Nanobody mutants against a bacterial EIIB type-3 domain

The target is a PTS EIIB type-3 domain-containing protein from Anaerolineae, and the sequence used here may be only one domain of it. Proteins of this family belong to the bacterial phosphotransferase system, which takes up sugars and phosphorylates them on the way in.

Target sequence: MSMYKVLIVCQGGMSSSFVVNKIKAAFRDHNEEIEMHAYAAMELVDYIDEVETVLVAPNVTYMMDNIEATCKAHGMEPIVIPLDYYGQMDGEAIRKLIIDSKK

The binder is a nanobody, a single antibody domain that reaches its target mainly through three loops, CDR1, CDR2 and CDR3. Its residues are numbered sequentially along the chain shown, not by an antibody scheme.

Starting nanobody: QVQLQESGGGLVQAGGSLRLSCAASGSTDRLFLMGWYRQAPGKEREQVAGIFGRNSLWYADSVKGRFTISRDNDTVYLQMNSLKPEDTAVYYCAAVAFIPGEPGTEEEYWGQGTQVTVSS

In silico complex, binder last:
């Protein structure tokens, strides 16, 4: 399988750091490689060209107009992580969102 | 508002054990994540372990198999076994509250820290 290049847009801090770790663990459990970084909405434009998938954490959906505009300018559509997946830190469910986005 | 109070730090010989506690008080019903960070002198603060929701856990690779995080209501514990000198650090309890009906905003809370020193 090819490497997955993913960016998560988040408010930063504690919850975002743990969810990234849970997603990485889920990919490791499937022997899949992922390069994943978390950035603030204002940083998205600086890194979006380096990734194939943009996820949006529920804690930054108040910035959704800006995130969508940046993604559309680069031919992409952002994927919002469902609140229940994020609140449970469900790395496997979020992995499936990433996998399905490439199909 | 949430306040976090750590306890259980101290000096221990390598190979020994300590149990850290973190008691949360205040408006604790919205806490969905509690965990532990640590900061050794001259190093950046790093994640140690987290507990989310009912039974979702995470551990840093450096502590897997030696540390166990658990939660009893508003108190989180970190059982630290087989301690090594490199575990020496200030350990911080941390928590995240999510405000129902206001997605996209959360509050982070930190304890003041408790020193753990592991002598060789």

The site on the target is built from two helical stretches and the loops beside them. One stretch supplies M14, S15, S17, F18, N21 and K22; the other supplies L83, Y86, G87 and Q88. Loop residues G13, P58, N59, T61, Y62 and M89 complete it. The surface is mixed: M14, F18, L83 and M89 are greasy, while S15, N21, K22 and N59 offer polar groups, K22 with a positive charge.

In the starting model, binder residues F32 and L33 (CDR1), F52 and W58 (CDR2), and V96 and F98 (CDR3) lie against the greasy parts. Binder S56 hydrogen-bonds to K22 and to the backbone of Q88, E106 to S15 and N59, and E108 to the backbone of M14. The structures are predicted, and each effect on binding is a computational verdict, drawn from how a structure prediction model scored the interface; nothing here is measured. Each mutant is built on the incumbent, the best design so far.

The first mutant carries L57T, in CDR2, and the modelled interface improves. In the starting design, L57 touches the target through its backbone, which hydrogen-bonds to K22. T57 keeps that same bond, so the contacts do not show where the gain comes from. One possibility is that a smaller, more polar side chain suits a position where leucine's greasy bulk finds no partner. L57T is carried forward.

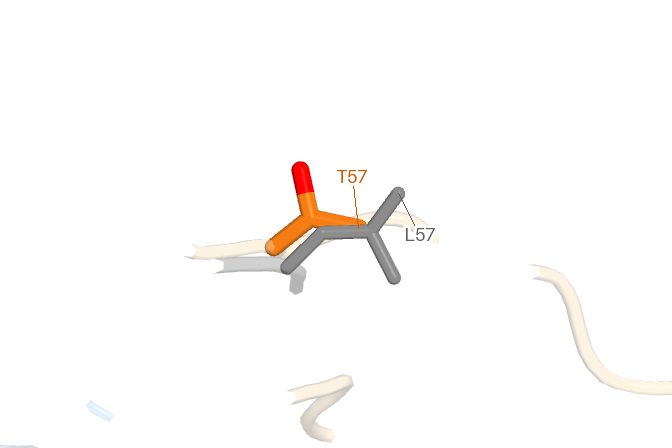
Close-up of L57T, with the old side chain in gray and the new one in orange; target residues would be blue, but none is close enough to be drawn. The close-ups each come from a single predicted structure, whose polar contacts are dashed; the description keeps to bonds found in a majority of the models.

Next comes E106L, in CDR3, and the mutation is predicted to be very harmful. In the incumbent, E106 hydrogen-bonds to S15 and N59 and also rests against N59. With leucine there, the model no longer settles on a dependable placement for the nanobody, so there are no new contacts to read. Leucine can neither hydrogen-bond through its side chain nor carry a charge, which probably leaves the polar pair S15 and N59 unanswered. The incumbent keeps E106.

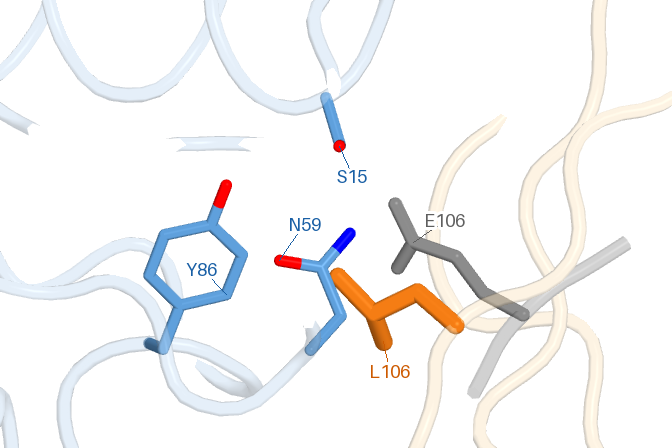
Close-up of E106L with target residues S15, N59 and Y86.

The double mutant L33T/W58N changes CDR1 and CDR2 together, and the modelled interface deteriorates severely. L33 sits against M14, S15 and F18, and W58 covers F18, N21 and K22. Once both are replaced, the predicted placement becomes unreliable. Two greasy side chains give way to smaller, polar ones, which plausibly strips cover from F18, a residue both of them touch. The two mutations come together, so neither can be blamed alone. The incumbent stays.

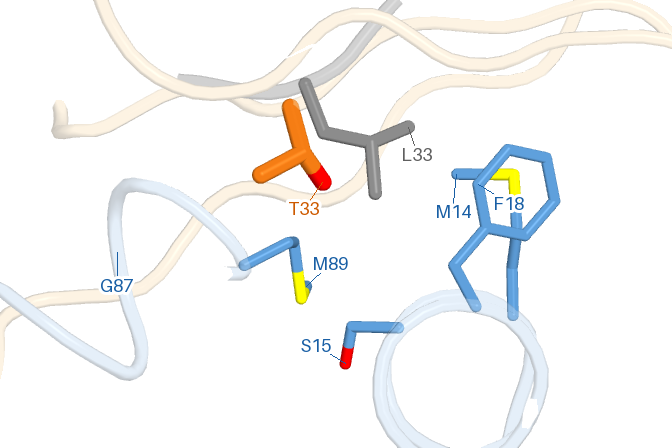
Close-up of L33T with target residues M14, S15, F18, G87 and M89.

G50T/V96G pairs a CDR2 mutation with a CDR3 one and is predicted to be harmful, though less drastically than the previous pair. T50 gains a contact with F18 that G50 hardly makes, while G96 all but loses the contact V96 has with M14. The whole pose also shifts: F32 leaves S15 and G87, Y37 leaves M14, F98 gains M89, and E106 now bonds to the backbones of M14 and S15. Glycine has no side chain to cover M14, which may contribute, but the shift and the pairing blur the cause. Neither mutation is kept.

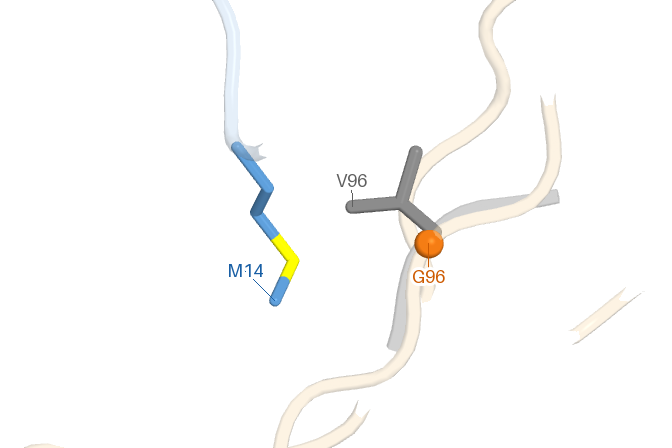
Close-up of V96G with target residue M14, the old binder laid onto the new pose.

F52L/G104L puts leucine at one position in CDR2 and another in CDR3, and the modelled interface becomes far worse. F52 lies against F18, K22, Q88 and M89; L52 holds all of these except K22. L104 gains L83, where G104 only grazes Q11, P58 and N59. Elsewhere, F32 loses S15 and G87, and Y37 loses F18. The local changes look too mild for so large a drop, and the pair cannot be separated, so the contacts leave this result largely unexplained. F52 and G104 remain.

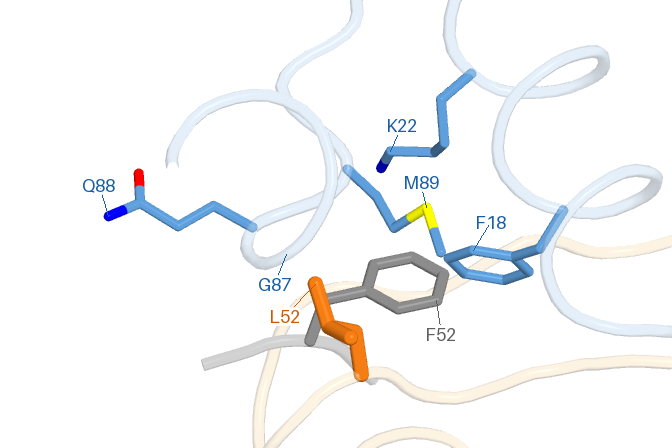
Close-up of F52L with target residues F18, K22, G87, Q88 and M89.

E106K returns to the CDR3 glutamate and reverses its charge; it is predicted to be severely harmful. The incumbent's E106 still bonds to S15 and N59. With lysine in its place, the model again finds no trustworthy placement. Lysine is polar and can hydrogen-bond, so polarity alone seems not to be enough here; the negative charge is the likelier requirement. E106 stays.

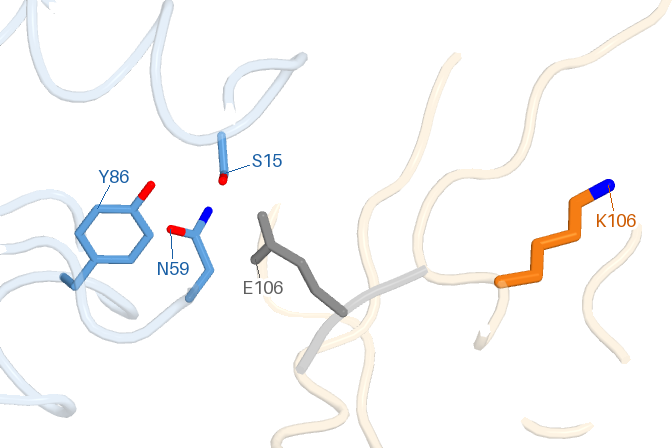
Close-up of E106K with target residues S15, N59 and Y86, the mutant laid onto the pose of the earlier design.

F52A cuts the large CDR2 aromatic down to a methyl group, and the modelled interface improves. F52 touches F18, K22, Q88 and M89, whereas A52 keeps only M89. Y37 and Q47 also let go of F18, while S56 gains a hydrogen bond to the backbone of M89. The design therefore gets better while losing greasy contact. Perhaps the smaller side chain relieves crowding and lets S56 bond more fully, though the contacts only hint at this. F52A joins L57T in the incumbent.

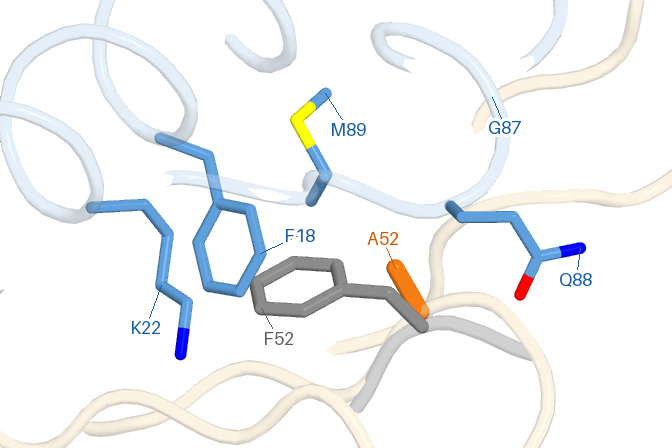
Close-up of F52A with target residues F18, K22, G87, Q88 and M89.

F32L/F98I replaces an aromatic in CDR1 and another in CDR3 with aliphatic side chains, and is predicted to be very harmful. F32 rests on S15, Y86, G87 and M89; L32 keeps only G87 and M89. F98 sits on L83 and G87, and I98 has no lasting contact at all. A52 picks up F18, but E106 no longer rests against N59. Losing two flat, broad rings probably costs contact around G87, though this mutant cannot say which loss matters more. Both phenylalanines stay.

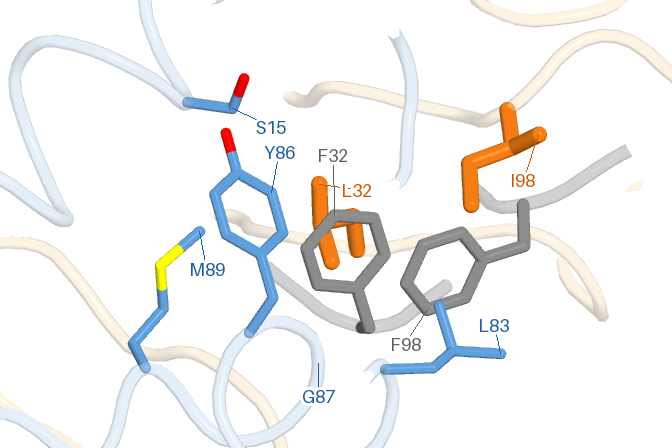
Close-up of F32L and F98I with target residues S15, L83, Y86, G87 and M89.

E108D shortens an acidic side chain in CDR3 and is predicted to be harmless, leaving the interface about as good as before. E108 hydrogen-bonds to the backbone of M14 and rests against that residue, and D108 does both. Around it, L33 trades M14 and S15 for M89, Y37 gains F18, Q47 gains a bond to S17, and R54 loses its backbone bond to Q88. Aspartate keeps the acid group, which fits the unchanged result. With no gain, the incumbent keeps E108.

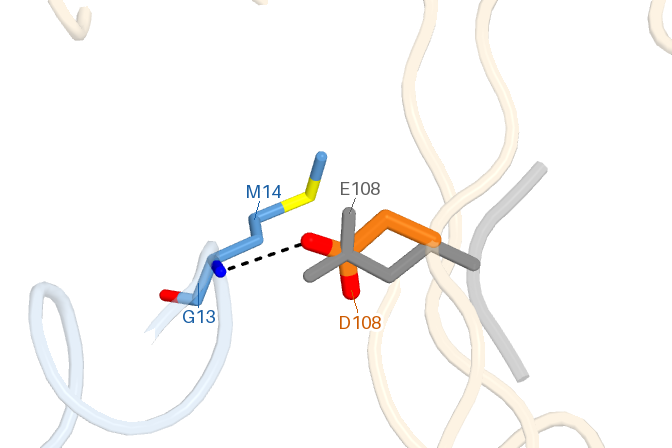
Close-up of E108D with target residues G13 and M14.

S56F places a large aromatic in CDR2 where a small polar residue sits, and the modelled interface deteriorates severely. S56 hydrogen-bonds to K22 and to the backbones of Q88 and M89. With phenylalanine, no reliable placement emerges. Its side chain cannot make hydrogen bonds of this kind and is much bulkier, so both chemistry and size may count against it. S56 is retained.

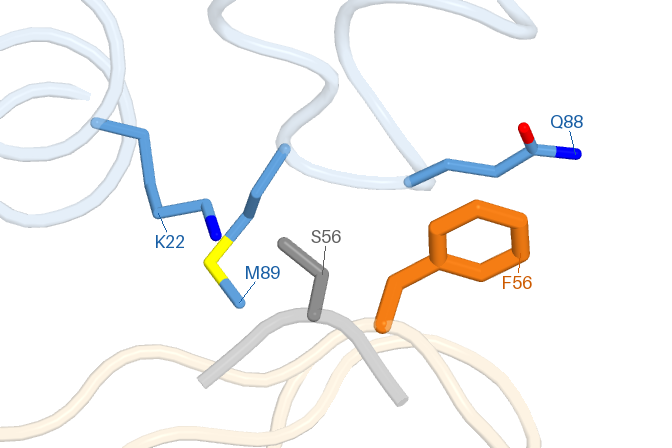
Close-up of S56F with target residues K22, Q88 and M89.

E106Y tries a polar aromatic at the CDR3 glutamate and is predicted to be very harmful. In the incumbent, E106 bonds to S15 and rests on N59. Here the pose survives, and Y106 is busy: it bonds to N59 and Y86 and lies against both. It loses S15, however, and R54 loses its backbone bond to Q88, while E108 gains G13. More contact does not rescue the design, which suggests that what is missing is glutamate's negative charge, absent from leucine, lysine and tyrosine alike. E106 stays.

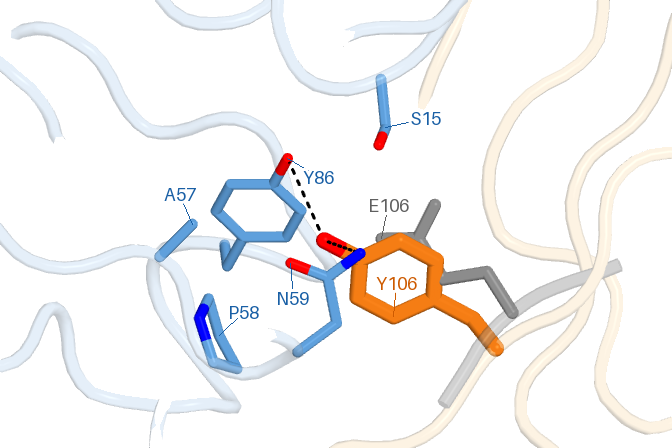
Close-up of E106Y with target residues S15, A57, P58, N59 and Y86.

F32L now appears by itself, and the CDR1 mutation is predicted to be severely harmful on its own. F32 touches S15, Y86, G87 and M89; L32 merely grazes G87. L33 moves from S15 to M89, Y37 gains F18 and Q47 gains a bond to S17, but R54 loses its bond to Q88 and S56 its bond to K22. Leucine is greasy too, so the likely need is for the broad, flat ring. This mutant shows that F32L is enough for a large loss, without clearing F98I. F32 remains.

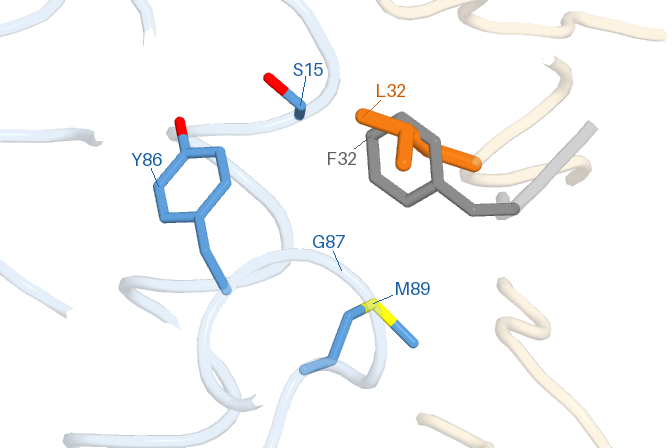
Close-up of F32L with target residues S15, Y86, G87 and M89.

V96T swaps a greasy CDR3 side chain for a polar one of nearly the same size, and the modelled interface deteriorates. Both V96 and T96 rest against M14, so the direct contact survives. F98 loses G87, and E106 no longer rests against N59. As the shape barely changes, the added polarity facing greasy M14 is a reasonable suspect. V96 stays.

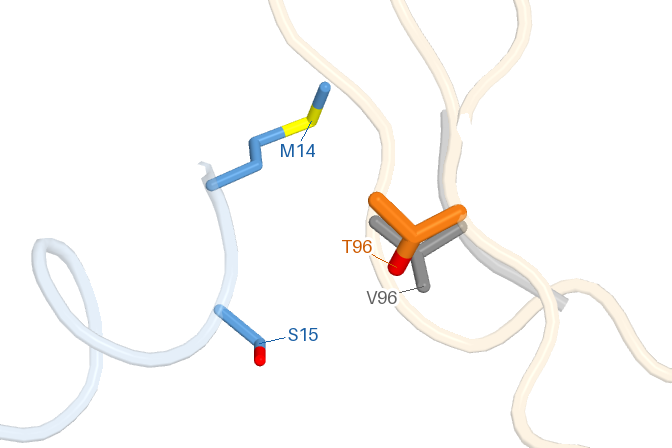
Close-up of V96T with target residues M14 and S15.

P103Y/T105R changes two nearby CDR3 positions, and the modelled interface improves. Neither P103 nor T105 has a lasting contact with the target. Y103 now lies against L83 and R105 against Y62, while W110 gives up M14. Larger side chains seem to reach target surface that the old ones leave uncovered. Because the mutations arrive together, the credit is shared and cannot be divided. Both are carried forward, beside L57T and F52A.

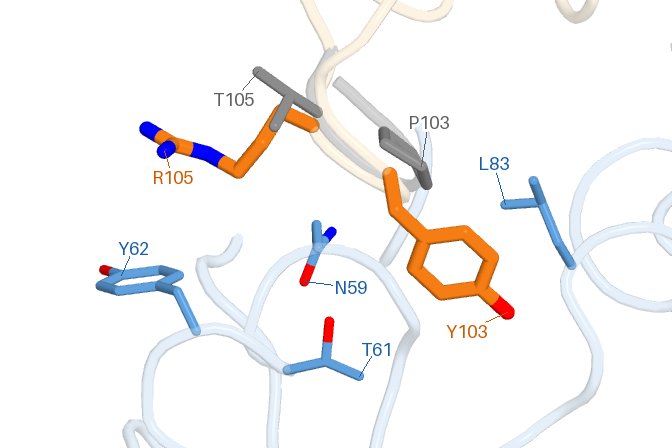
Close-up of P103Y and T105R with target residues N59, T61, Y62 and L83.

R54G/F98W combines a CDR2 mutation with a CDR3 one and is predicted to be harmless, with no real change in either direction. R54 has no steady contact in the incumbent, and neither does G54. W98 sits on L83 and G87 just as F98 does. L33 gains M89, and Y37 and Q47 gain F18, without any visible benefit. One aromatic replaces another, which fits a level result. The incumbent is unchanged.

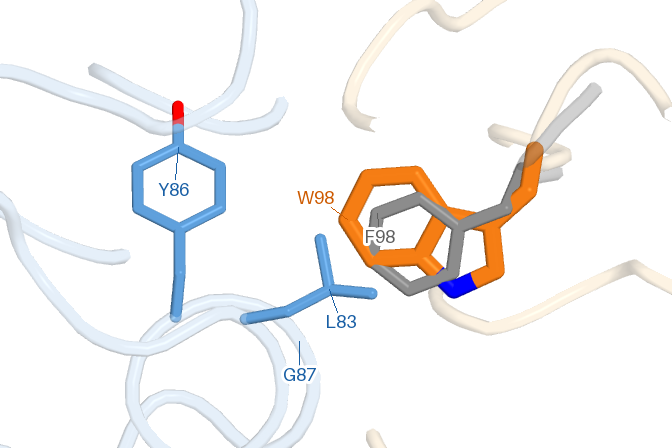
Close-up of F98W with target residues L83, Y86 and G87.

S56N keeps the CDR2 position small and polar, and the modelled interface holds steady. S56 bonds to K22 and to the backbone of M89, and also rests against M89. N56 bonds to K22 and to the backbones of Q88 and M89. Asparagine can still hydrogen-bond, which probably explains why it is tolerated where phenylalanine is not. The extra bond brings no predicted gain, and S56 stays.

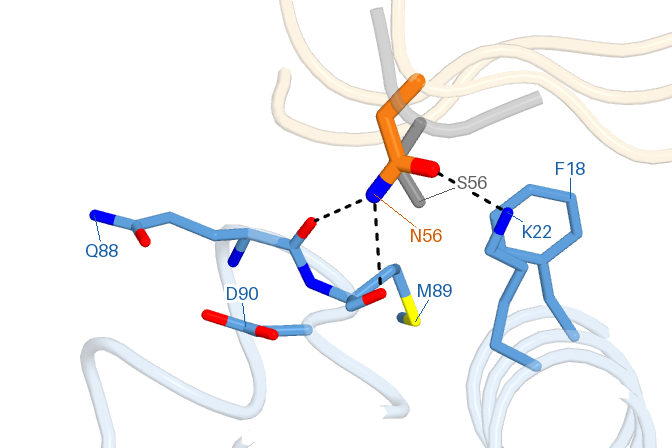
Close-up of S56N with target residues F18, K22, Q88, M89 and D90.

E108D is tested again, now on the newer incumbent, and once more it is predicted to be harmless. E108 hydrogen-bonds to the backbone of M14; D108 rests against M14 without that bond. W110 regains M14 while L33 lets go of it. The acid is preserved and M14 stays covered, which may be why the balance holds. E108 is kept.

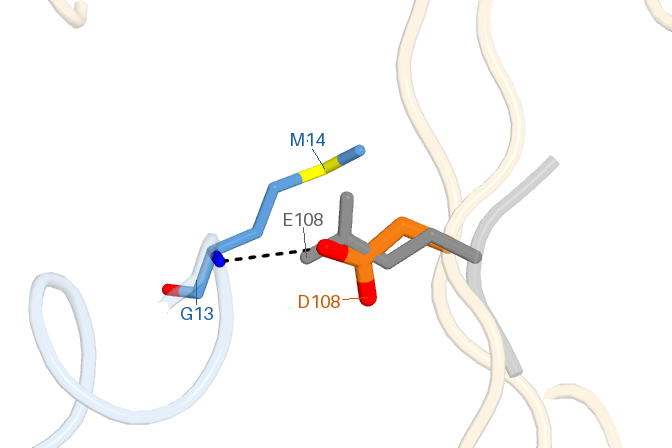
Close-up of E108D with target residues G13 and M14.

A52F/E108Y restores the CDR2 phenylalanine and puts tyrosine at the CDR3 acid, and the modelled interface becomes far worse. F52 regains F18 and K22 and keeps M89. Y108 bonds to the backbone of G12 and rests against M14. Q47 gains F18 and W110 gains M14, but S56 loses its bond to the backbone of M89. Contacts are mostly added, so they do not account for the fall. Tyrosine's missing negative charge may matter, but the pair cannot be untangled. A52 and E108 stay.

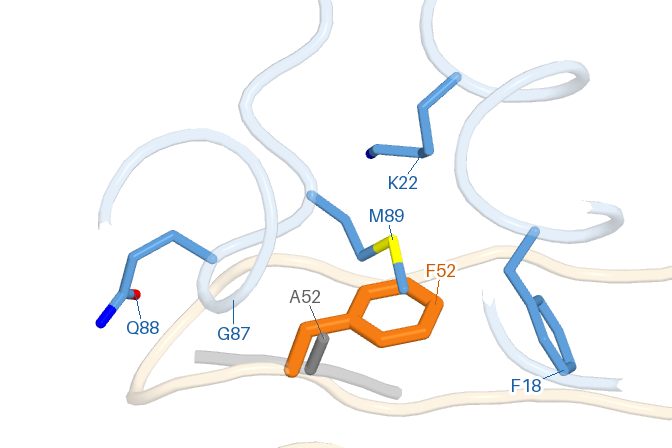
Close-up of A52F with target residues F18, K22, G87, Q88 and M89.

F98W, now without a companion, is predicted to be harmless: the interface scores about the same. F98 and W98 both lie against L83 and G87 from CDR3. Tryptophan is larger but still flat and aromatic, and that shared character probably explains the tie. F98 is kept.

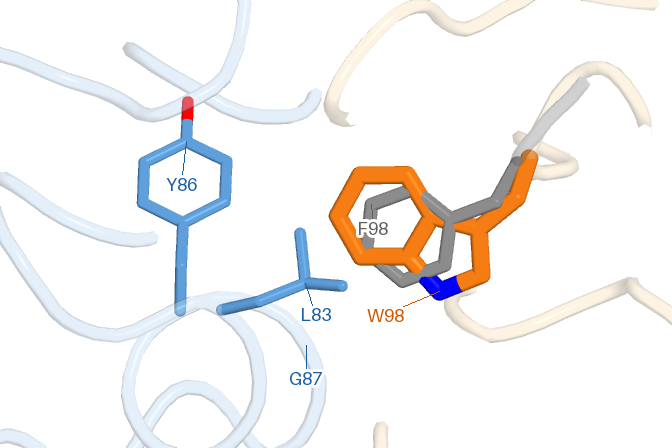
Close-up of F98W with target residues L83, Y86 and G87.

The series ends here, and the overall best is the incumbent carrying L57T, F52A, P103Y and T105R. Its predicted interface is confident and far better than that of the starting design, though whether it binds in reality is unknown.

Final nanobody: QVQLQESGGGLVQAGGSLRLSCAASGSTDRLFLMGWYRQAPGKEREQVAGIAGRNSTWYADSVKGRFTISRDNDTVYLQMNSLKPEDTAVYYCAAVAFIPGEYGREEEYWGQGTQVTVSS

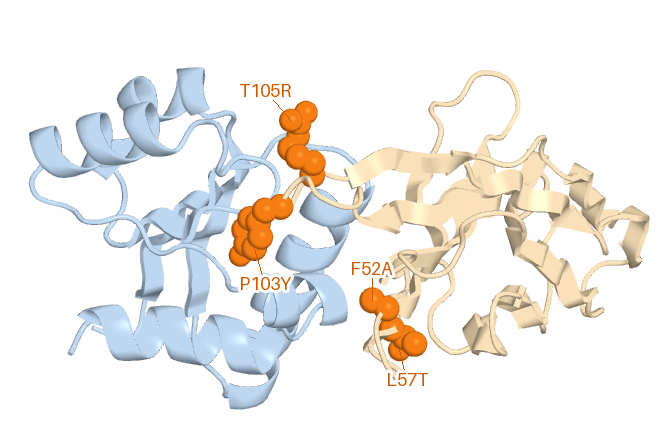
The whole final complex, with the target in pale blue, the binder in pale orange, and the side chains that differ from the start as orange spheres.

What does this target want from a binder? The predictions favor an acid at 106, beside S15 and N59: leucine, lysine and tyrosine all fail there by a wide margin. At 108, by M14, glutamate and aspartate serve equally well; tyrosine appears only in a losing pair, so its own effect is unknown. An aromatic ring is favored at 32, near S15, Y86, G87 and M89, where leucine alone is very costly. At 98, against L83 and G87, phenylalanine and tryptophan are interchangeable, while isoleucine is untested by itself.

Position 96 favors greasy valine against M14; threonine is worse, and glycine loses only in company. Position 56 favors a small polar residue that can bond to K22 and the backbone of M89, and a bulky aromatic should be avoided. At 52, alanine beats phenylalanine in the one clean comparison, so filling that spot with greasy bulk is not favored. Threonine is preferred over leucine at 57, for reasons the contacts leave open. Tyrosine at 103 and arginine at 105 help as a pair, reaching L83 and Y62. L33 and W58 are best left greasy for now, since their only test changes both at once. Above all, extra contacts are no guarantee of a better prediction: E106Y gains several and fails, while F52A sheds several and improves.